Reading a nanobody interface on a tetratricopeptide repeat protein

The binder covers a largely helical surface of a tetratricopeptide repeat protein from Nostocales, where tyrosines and asparagines lie among acidic and basic side chains. The binder is a 118-residue nanobody, numbered sequentially along its chain rather than by an antibody convention. All structures and binding outcomes here are computed, and none comes from an experiment.

Target sequence, possibly one domain of the protein: AWYNRGYALDDLERNEQAIASYDKAVEFKPDYHQAWYNRGYALRNLGRNEEAIASYDKAVEFKPDYHQAWNNRGNALDDLGRYEEAIASYDKAVEIKPDYDLAIRNRKYALKKLGSNPKKLPILSQIFQKLQAILKK

Starting nanobody: QVQLVESGGGLVQAGGSLRLSCAASRSIPNIRIMGWYRQAPGKQRELVADISRSGLTDYADSVKGRFTIARDNAKNTAYLQMNSLKPEDTAVYYCNALVANILAEELWGQGTQVTVSS

Here is the predicted structure of the unmutated complex.
């Protein structure tokens, strides 16, 4: 138990140190899209998926054709259960690189998860969607 | 670095069965998707089957009902049970894994030959 806990803490310290280094890098060069991307990756390793998405958003702000950042942004959204947003992010990756098998396969499974959980939307969102369908004229 | 190692290929008569296994050479947490591709001589590599971490599966139309994919998340191992084999299933079969916690990488095995004689 102690050894397993110690391994987990080591991994956490490495990722926290990496984030601190990337924070300094983007402080000096705010448009450093690789640092924003690597920061998002380290945040995902720590399970900080909302922060990872924000970091990937900065990466694609400064490099809009960064298909790997779009794919990994989708992965963070998928981990949060936000499957429609994940699919949109994977779609951007495939738009940039149509043979990007990683994004195509990730998108496929996000779609399957969305289809198997049709009531995942909050009640208010479900009511809004129903109203939108009725009001489409 | 981590490699995927396939086993279970070989020569089999049409109508027979084989079971392929694929294991990572080291433990890797958080493999999102594991799967099998195949490549016959003169053809492009094609996806045969894959399986998500939660157990959702997908199959090529040509193998549906005959092949079954499974995975053991604790061992980072995928299995492909191939039944009712046909000569057109002859190919090199490659294991593939999509890994979430390495910089958006996929891993490939070296391939295992499956030959189905008529």
């Amino acid at each position: 138990a102690w050894y397993n806990r110690g391994y987990a803490l080591d991994d956490l310290e490495r990722n926290e140190q990496a984030i601190a280094s990337y924070d300094k890098a983007v402080e000096f060069k705010p448009d450093y899209h690789q640092a924003w991307y690597n920061r998002g990756y380290a945040l995902r390793n720590l399970g900080r998926n909302e922060e990872a998405i924000a970091s990937y958003d900065k990466a694609v702000e400064f490099k809009p054709d960064y298909h790997q950042a779009w794919n990994n942004r989708g992965n963070a959204l998928d981990d949060l259960g936000r499957y429609e947003e994940a699919i949109a992010s994977y779609d951007k990756a495939v738009e940039i690189k149509p043979d990007y098998d990683l994004a195509i396969r990730n998108r496929k499974y996000a779609l399957k998860k969305l289809g198997s959980n049709p009531k995942k939307l909050p009640i208010l969102s479900q009511i809004f969607q129903k109203l939108q369908a009725i009001l489409k004229k | 670095q981590v490699q995927l190692v396939e086993s279970g290929g070989g020569l089999v008569q049409a109508g027979g069965s084989l079971r392929l296994s694929c294991a990572a050479s080291r433990s890797i947490p958080n493999i999102r998707i594991m799967g099998w591709y195949r490549q016959a001589p003169g053809k492009q590599r094609e996806l045969v089957a894959d399986i998500s971490r939660s157990g959702l599966t997908d199959y090529a139309d040509s193998v549906k009902g005959r092949f079954t994919i499974a995975r053991d998340n604790a061992k980072n191992t995928a299995y492909l049970q191939m039944n009712s084999l046909k000569p057109e299933d002859t190919a090199v079969y490659y294991c593939n894994a999509l890994v979430a916690n390495i910089l958006a990488e996929e891993l490939w095995g070296q391939g295992t030959q499956v030959t189905v004689s008529s």

At the outset, the binder's CDR1 reaches target Asp78, Asp79, Arg105 and Tyr109. CDR2 lies along target Lys108, Tyr109 and Lys112, while CDR3 meets target Tyr41, Arg44, Leu102 and Arg105. Every mutation is made in the binder, on the best design so far, called the template. A mutant that ranks better becomes the template; otherwise its mutations are dropped.

1. What does aspartate in place of Ser54 do in CDR2? Prediction: It is expected to help. Serine has no steady partner, whereas aspartate forms a salt bridge with target Lys113. An acid plausibly suits this lysine-rich edge of the site, and Asp54 joins the template.

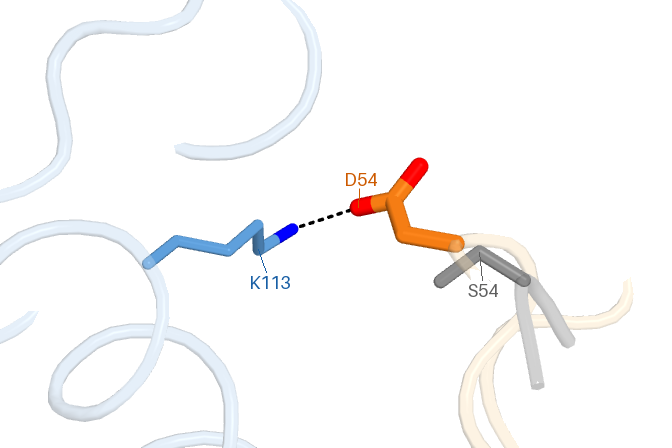
Aspartate in place of Ser54 beside target Lys113, with the old side chain gray, the new one orange and target residues blue. Here and below, any dashes link polar atoms that lie close in one sampled model; the text follows the consensus of the predictions, so the two can differ.

2. How does a mutant fare with threonine in place of Ser52, glutamate in place of Asn101 and phenylalanine in place of Leu103? Prediction: It is expected to be a weaker binder. Thr52 still rests on target Tyr109, and Glu101 hydrogen-bonds to target Tyr41. Phe103, however, leaves Tyr41 for target Tyr7, and binder Ile102 loses its backbone hydrogen bond to Tyr41. This CDR3 rearrangement may be the cost, but no single mutation can be blamed.

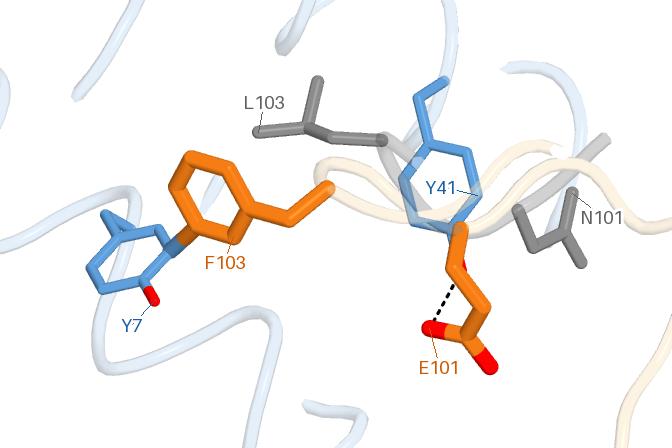
Phenylalanine in place of Leu103 and glutamate in place of Asn101 near target Tyr7 and Tyr41, with the old binder laid onto the new pose.

3. What follows from serine in place of Ile33 in CDR1? Prediction: The mutation is predicted to be severely damaging. Isoleucine packs against target Arg105 and Tyr109, and with serine the binder has no reliable modelled placement. A small polar group probably cannot replace the nonpolar surface that isoleucine offers them.

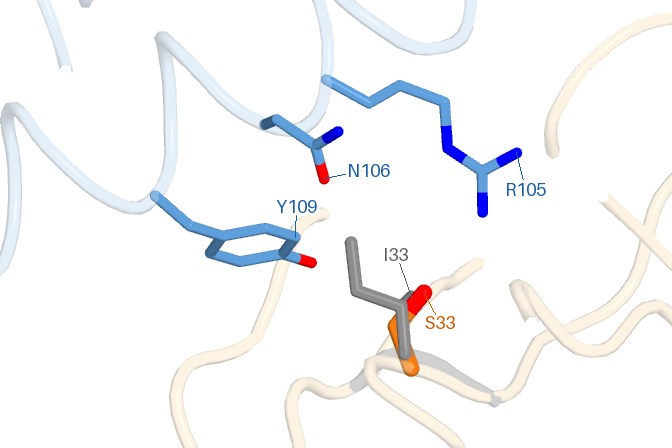
Serine in place of Ile33, with target Arg105, Asn106 and Tyr109.

4. What about serine in place of both Leu56 and Asp58, with methionine in place of Leu98? Prediction: The mutant ranks about level with the template. Ser56 keeps target Tyr109 but releases target Lys112, and Ser58 trades a salt bridge to target Lys108 for a hydrogen bond. Met98 lies against target Leu102 and Arg105 as leucine does. Binder Asp54 loses its salt bridge while binder Leu47 and Asp50 gain packing on Arg105, so gains and losses may cancel.

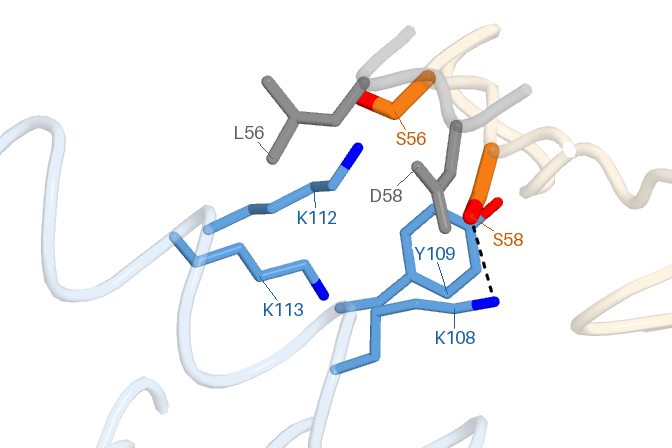
Serine in place of Asp58 and Leu56, with target Lys108, Tyr109, Lys112 and Lys113.

5. How does glutamate in place of Leu98 affect CDR3? Prediction: The mutant is predicted to bind more tightly. Leucine touches target Leu102 and Arg105; glutamate keeps Leu102 and hydrogen-bonds to target Asn71, Asn75 and Asn106. A bulky greasy side chain may fit poorly among these amides, though this comparison cannot separate removing leucine from adding bonds. Glu98 is carried forward.

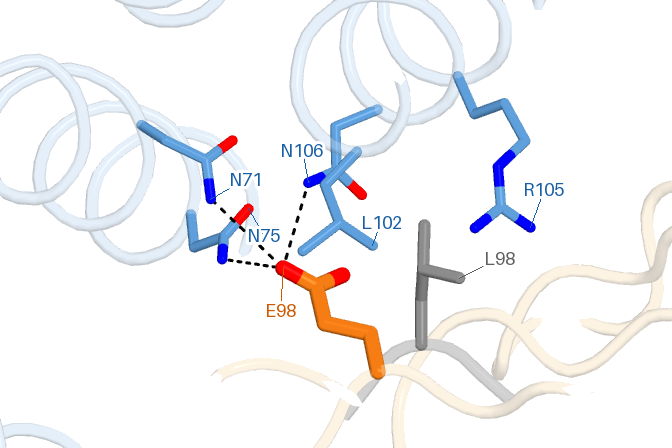
Glutamate in place of Leu98 among target Asn71, Asn75, Leu102, Arg105 and Asn106.

6. What comes of threonine in place of Arg26, valine in place of Ala100 and glutamate in place of Leu103? Prediction: Together they are predicted to be tolerated, without gain. Position 26 gives up a salt bridge with target Glu13, and Glu103 only grazes target Tyr7, where leucine packs in the template. Valine extends alanine's contact with target Tyr41 to target Asn45, which may offset those losses.

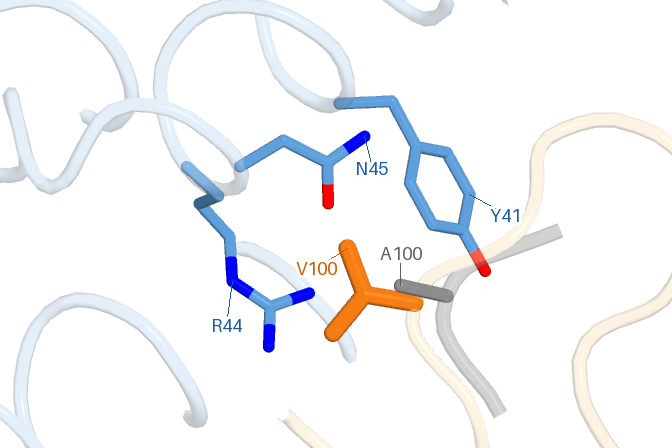
Valine in place of Ala100, with target Tyr41, Arg44 and Asn45.

7. Does aspartate in place of Glu105 in CDR3 matter? Prediction: Little change in binding is expected. Glutamate lies against target Gln68, Tyr100 and Leu102 and hydrogen-bonds to Tyr100. The shorter acid keeps Leu102 and bonds to target Tyr41 and Asn72 instead, suggesting that this area offers interchangeable polar partners.

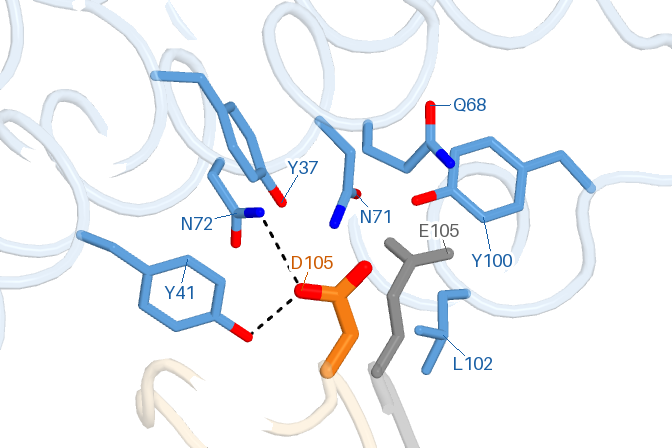
Aspartate in place of Glu105, with target Tyr41, Gln68, Asn72, Tyr100 and Leu102.

8. What happens with tryptophan in place of Arg32, histidine in place of Asp50 and glycine in place of Leu56? Prediction: The mutant ranks far worse. In the template, Arg32 pairs with target Asp78 and Asp79, Asp50 pairs with target Arg105 and Lys108, and Leu56 covers target Tyr109 and Lys113. The mutant settles into no trustworthy pose. Losing these complementary charges is a plausible cause, but the blame cannot be divided.

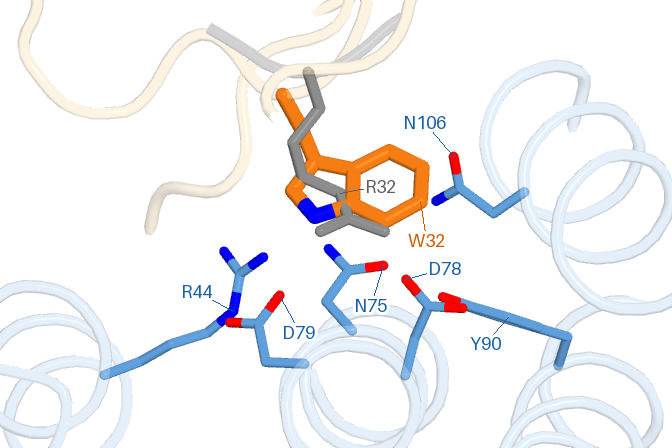
Tryptophan in place of Arg32, with target Arg44, Asn75, Asp78 and Asp79.

9. And histidine in place of Asp50 alone? Prediction: Binding is predicted to be much weaker. Histidine retains hydrogen bonding to target Tyr109 and packs against it and target Arg105, but the salt bridges to Arg105 and target Lys108 disappear. Binder Tyr37 also loses its hydrogen bonds to target Asp101 and Arg105. This basic patch appears to need a compact acid.

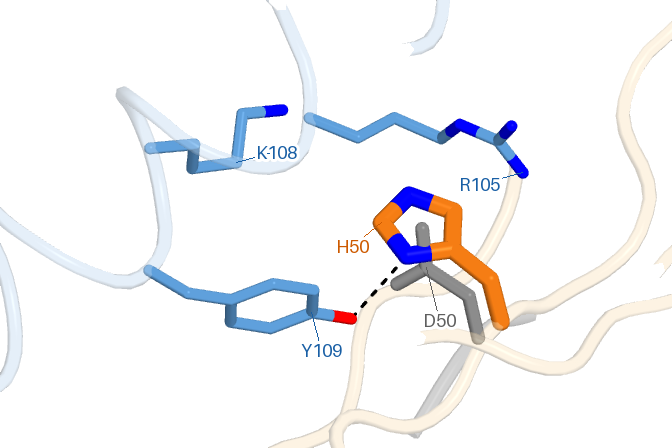
Histidine in place of Asp50, with target Arg105, Lys108 and Tyr109.

10. What is the effect of aspartate in place of Ile33? Prediction: It is expected to hurt badly. Aspartate still touches target Arg105 and Tyr109, even forming a salt bridge with Arg105, but lacks isoleucine's contact with target Asn106. Binder Tyr37 loses its bond to target Asp101. As with serine, the likely problem is lost nonpolar bulk, and burying a charge may add a further cost.

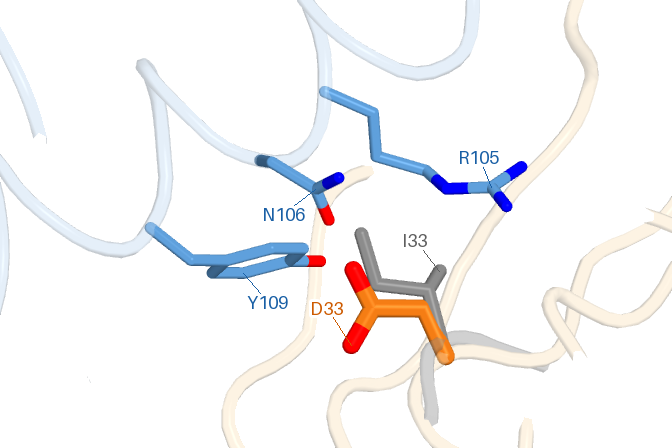
Aspartate in place of Ile33, with target Arg105, Asn106 and Tyr109.

11. How does glutamine in place of Glu105 compare? Prediction: It ranks much the same. The amide keeps contact with target Gln68 and the hydrogen bond to target Tyr100, leaves target Leu102, and adds bonds to target Asn72 and the Gln68 backbone. These partners are uncharged, which may be why the negative charge is dispensable.

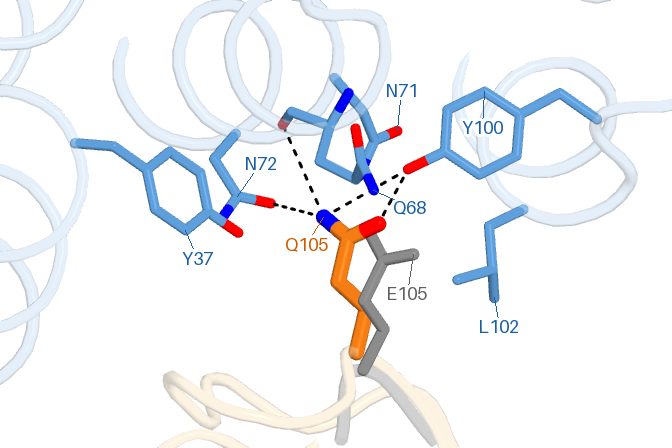
Glutamine in place of Glu105, with target Gln68, Asn72, Tyr100 and Leu102.

12. What results from aspartate in place of Arg26, lysine in place of Ser52 and aspartate in place of Glu106? Prediction: A much weaker binder is expected. The original residues meet target Glu13, Tyr109 and Leu102, respectively, and the mutant cannot be placed with confidence. Asp26 could repel Glu13, or Lys52 could crowd Tyr109 near the target's lysines, but neither idea is tested separately.

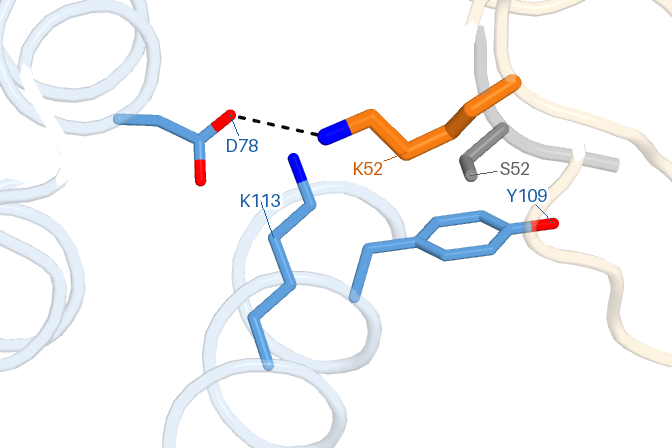
Lysine in place of Ser52, with target Asp78, Tyr109 and Lys113.

13. What does glutamine in place of Glu98 change? Prediction: The mutation is predicted to be tolerated, with no clear advantage. Glutamine stays against target Leu102 and bonds to target Asn106, but drops the bonds to target Asn71 and Asn75. Neither those bonds nor the charge seems essential.

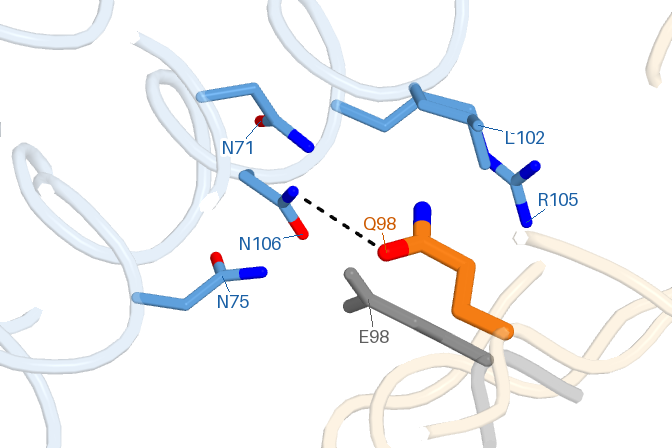
Glutamine in place of Glu98, with target Asn71, Asn75, Leu102 and Asn106.

14. How about alanine in place of Glu98? Prediction: It is expected neither to help nor to hurt. Alanine loses glutamate's hydrogen bonds and only brushes target Leu102, while binder Glu105 picks up target Asn71. The earlier gain may therefore owe more to removing leucine than to glutamate's own bonds.

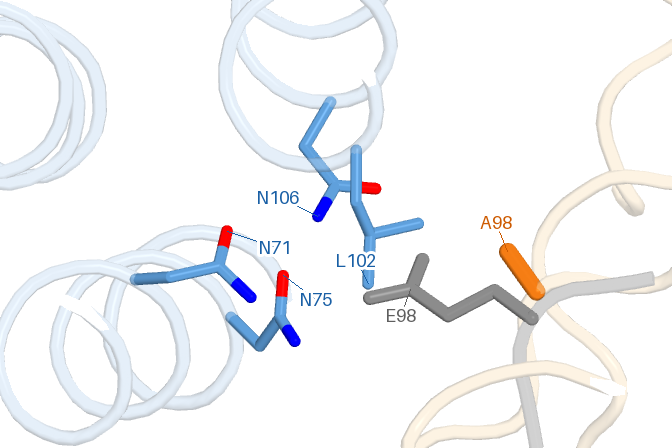
Alanine in place of Glu98, with target Asn71, Asn75, Leu102 and Asn106.

15. How does the binder respond to threonine in place of Arg32, tryptophan in place of Asp58 and tyrosine in place of Glu98? Prediction: The combination is predicted to be highly damaging. Thr32 abandons target Asn75, Asp78 and Asp79. Trp58 lies on target Lys108 without a salt bridge, and Tyr98 contacts target Leu102 but none of glutamate's asparagine partners. The whole binder shifts, perhaps through lost charge pairing, added bulk or both.

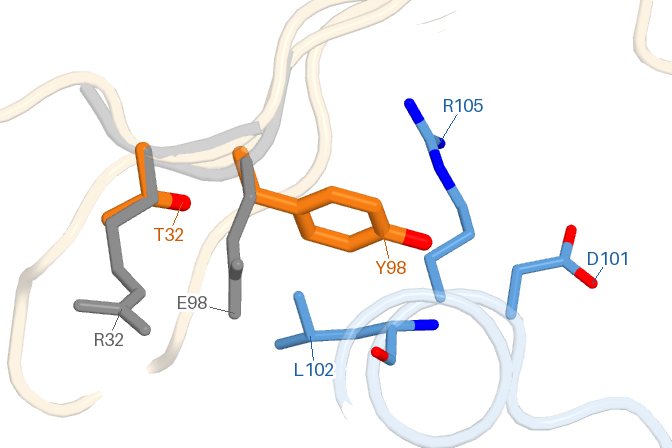
Tyrosine in place of Glu98 and threonine in place of Arg32, with target Asp101, Leu102 and Arg105 and the old binder laid onto the new pose.

16. Does arginine in place of Thr57 in CDR2 make a difference? Prediction: The ranking hardly moves. Threonine has a backbone hydrogen bond with target Lys112, whereas arginine only skims Lys112 and target Tyr109. This position seems to contribute little.

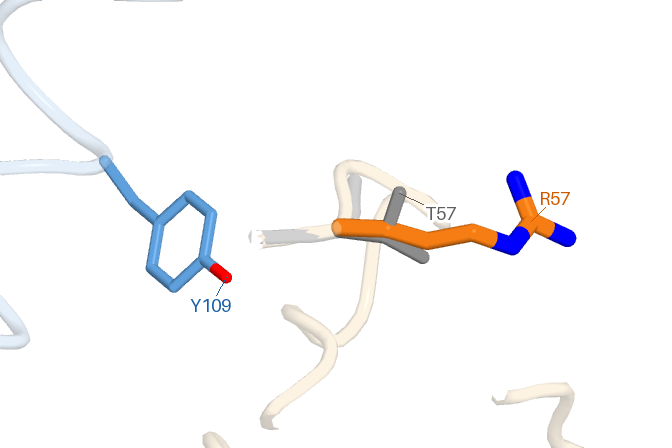
Arginine in place of Thr57, near target Tyr109.

17. What does asparagine in place of Pro29 do in CDR1? Prediction: Binding is expected to stay about the same. Proline is scarcely in contact with target Glu13, and asparagine finds no lasting partner, as suits a position on the fringe of the site.

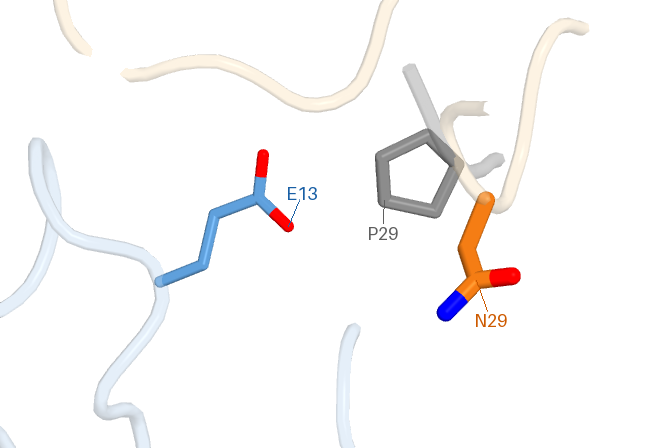
Asparagine in place of Pro29, near target Glu13.

18. What follows from serine in place of Asp58, asparagine in place of Ala100 and threonine in place of Asn101? Prediction: The set is predicted to be advantageous and is kept. Ser58 replaces the salt bridge to target Lys108 with a hydrogen bond. Asn100 keeps alanine's packing on target Tyr41 and adds hydrogen bonds to target Arg44 and Asn45, while Thr101 gives up a backbone bond to Tyr41. Binder Leu47 and Asp50 gain packing on target Arg105. The amide at 100 plausibly suits its polar neighbors, but no mutation can be credited alone.

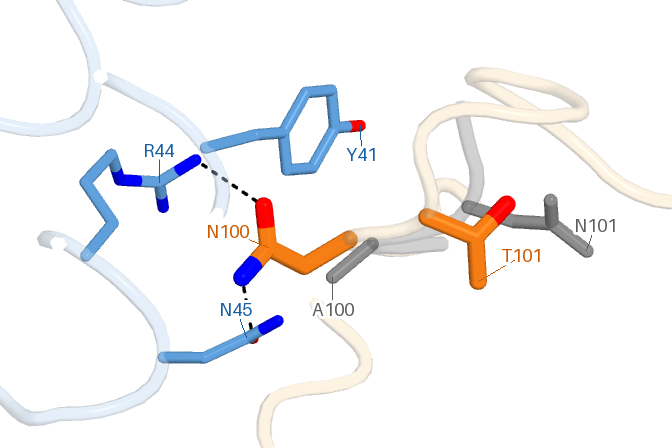
Asparagine in place of Ala100 and threonine in place of Asn101, with target Tyr41, Arg44 and Asn45.

The best design overall carries Asp54, Ser58, Glu98, Asn100 and Thr101. It ranks far better than the starting nanobody, and its interface is modelled with confidence.

Final sequence: QVQLVESGGGLVQAGGSLRLSCAASRSIPNIRIMGWYRQAPGKQRELVADISRDGLTSYADSVKGRFTIARDNAKNTAYLQMNSLKPEDTAVYYCNAEVNTILAEELWGQGTQVTVSS

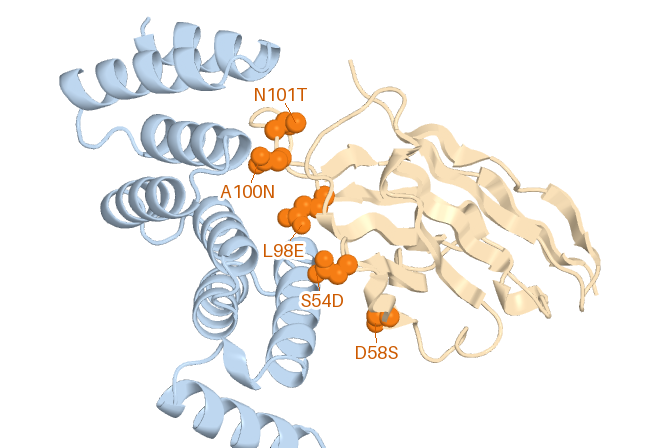
The whole final complex, with the target pale blue, the binder pale orange and side chains that differ from the start as orange spheres.

The predictions favor a binder anchored around target Arg105, Lys108 and Tyr109, with nonpolar bulk at binder position 33 and a compact acid at 50. They also favor an acid at 54 facing target Lys113. Binder Arg32, paired with target Asp78 and Asp79, looks worth keeping, although it is only ever changed alongside other residues.

In CDR3, glutamate, glutamine and alanine all rank alike at 98, where leucine is less favored. Position 105 accepts an acid or an amide. Asparagine at 100, facing target Tyr41, Arg44 and Asn45, is favored as a set with Ser58 and Thr101. Binder positions 29 and 57 appear permissive.

The predictions argue most clearly against small polar or acidic residues at 33 and against trading away the acid at 50. More tentatively, they discourage lysine at 52 and large aromatics at 32, 58 and 98.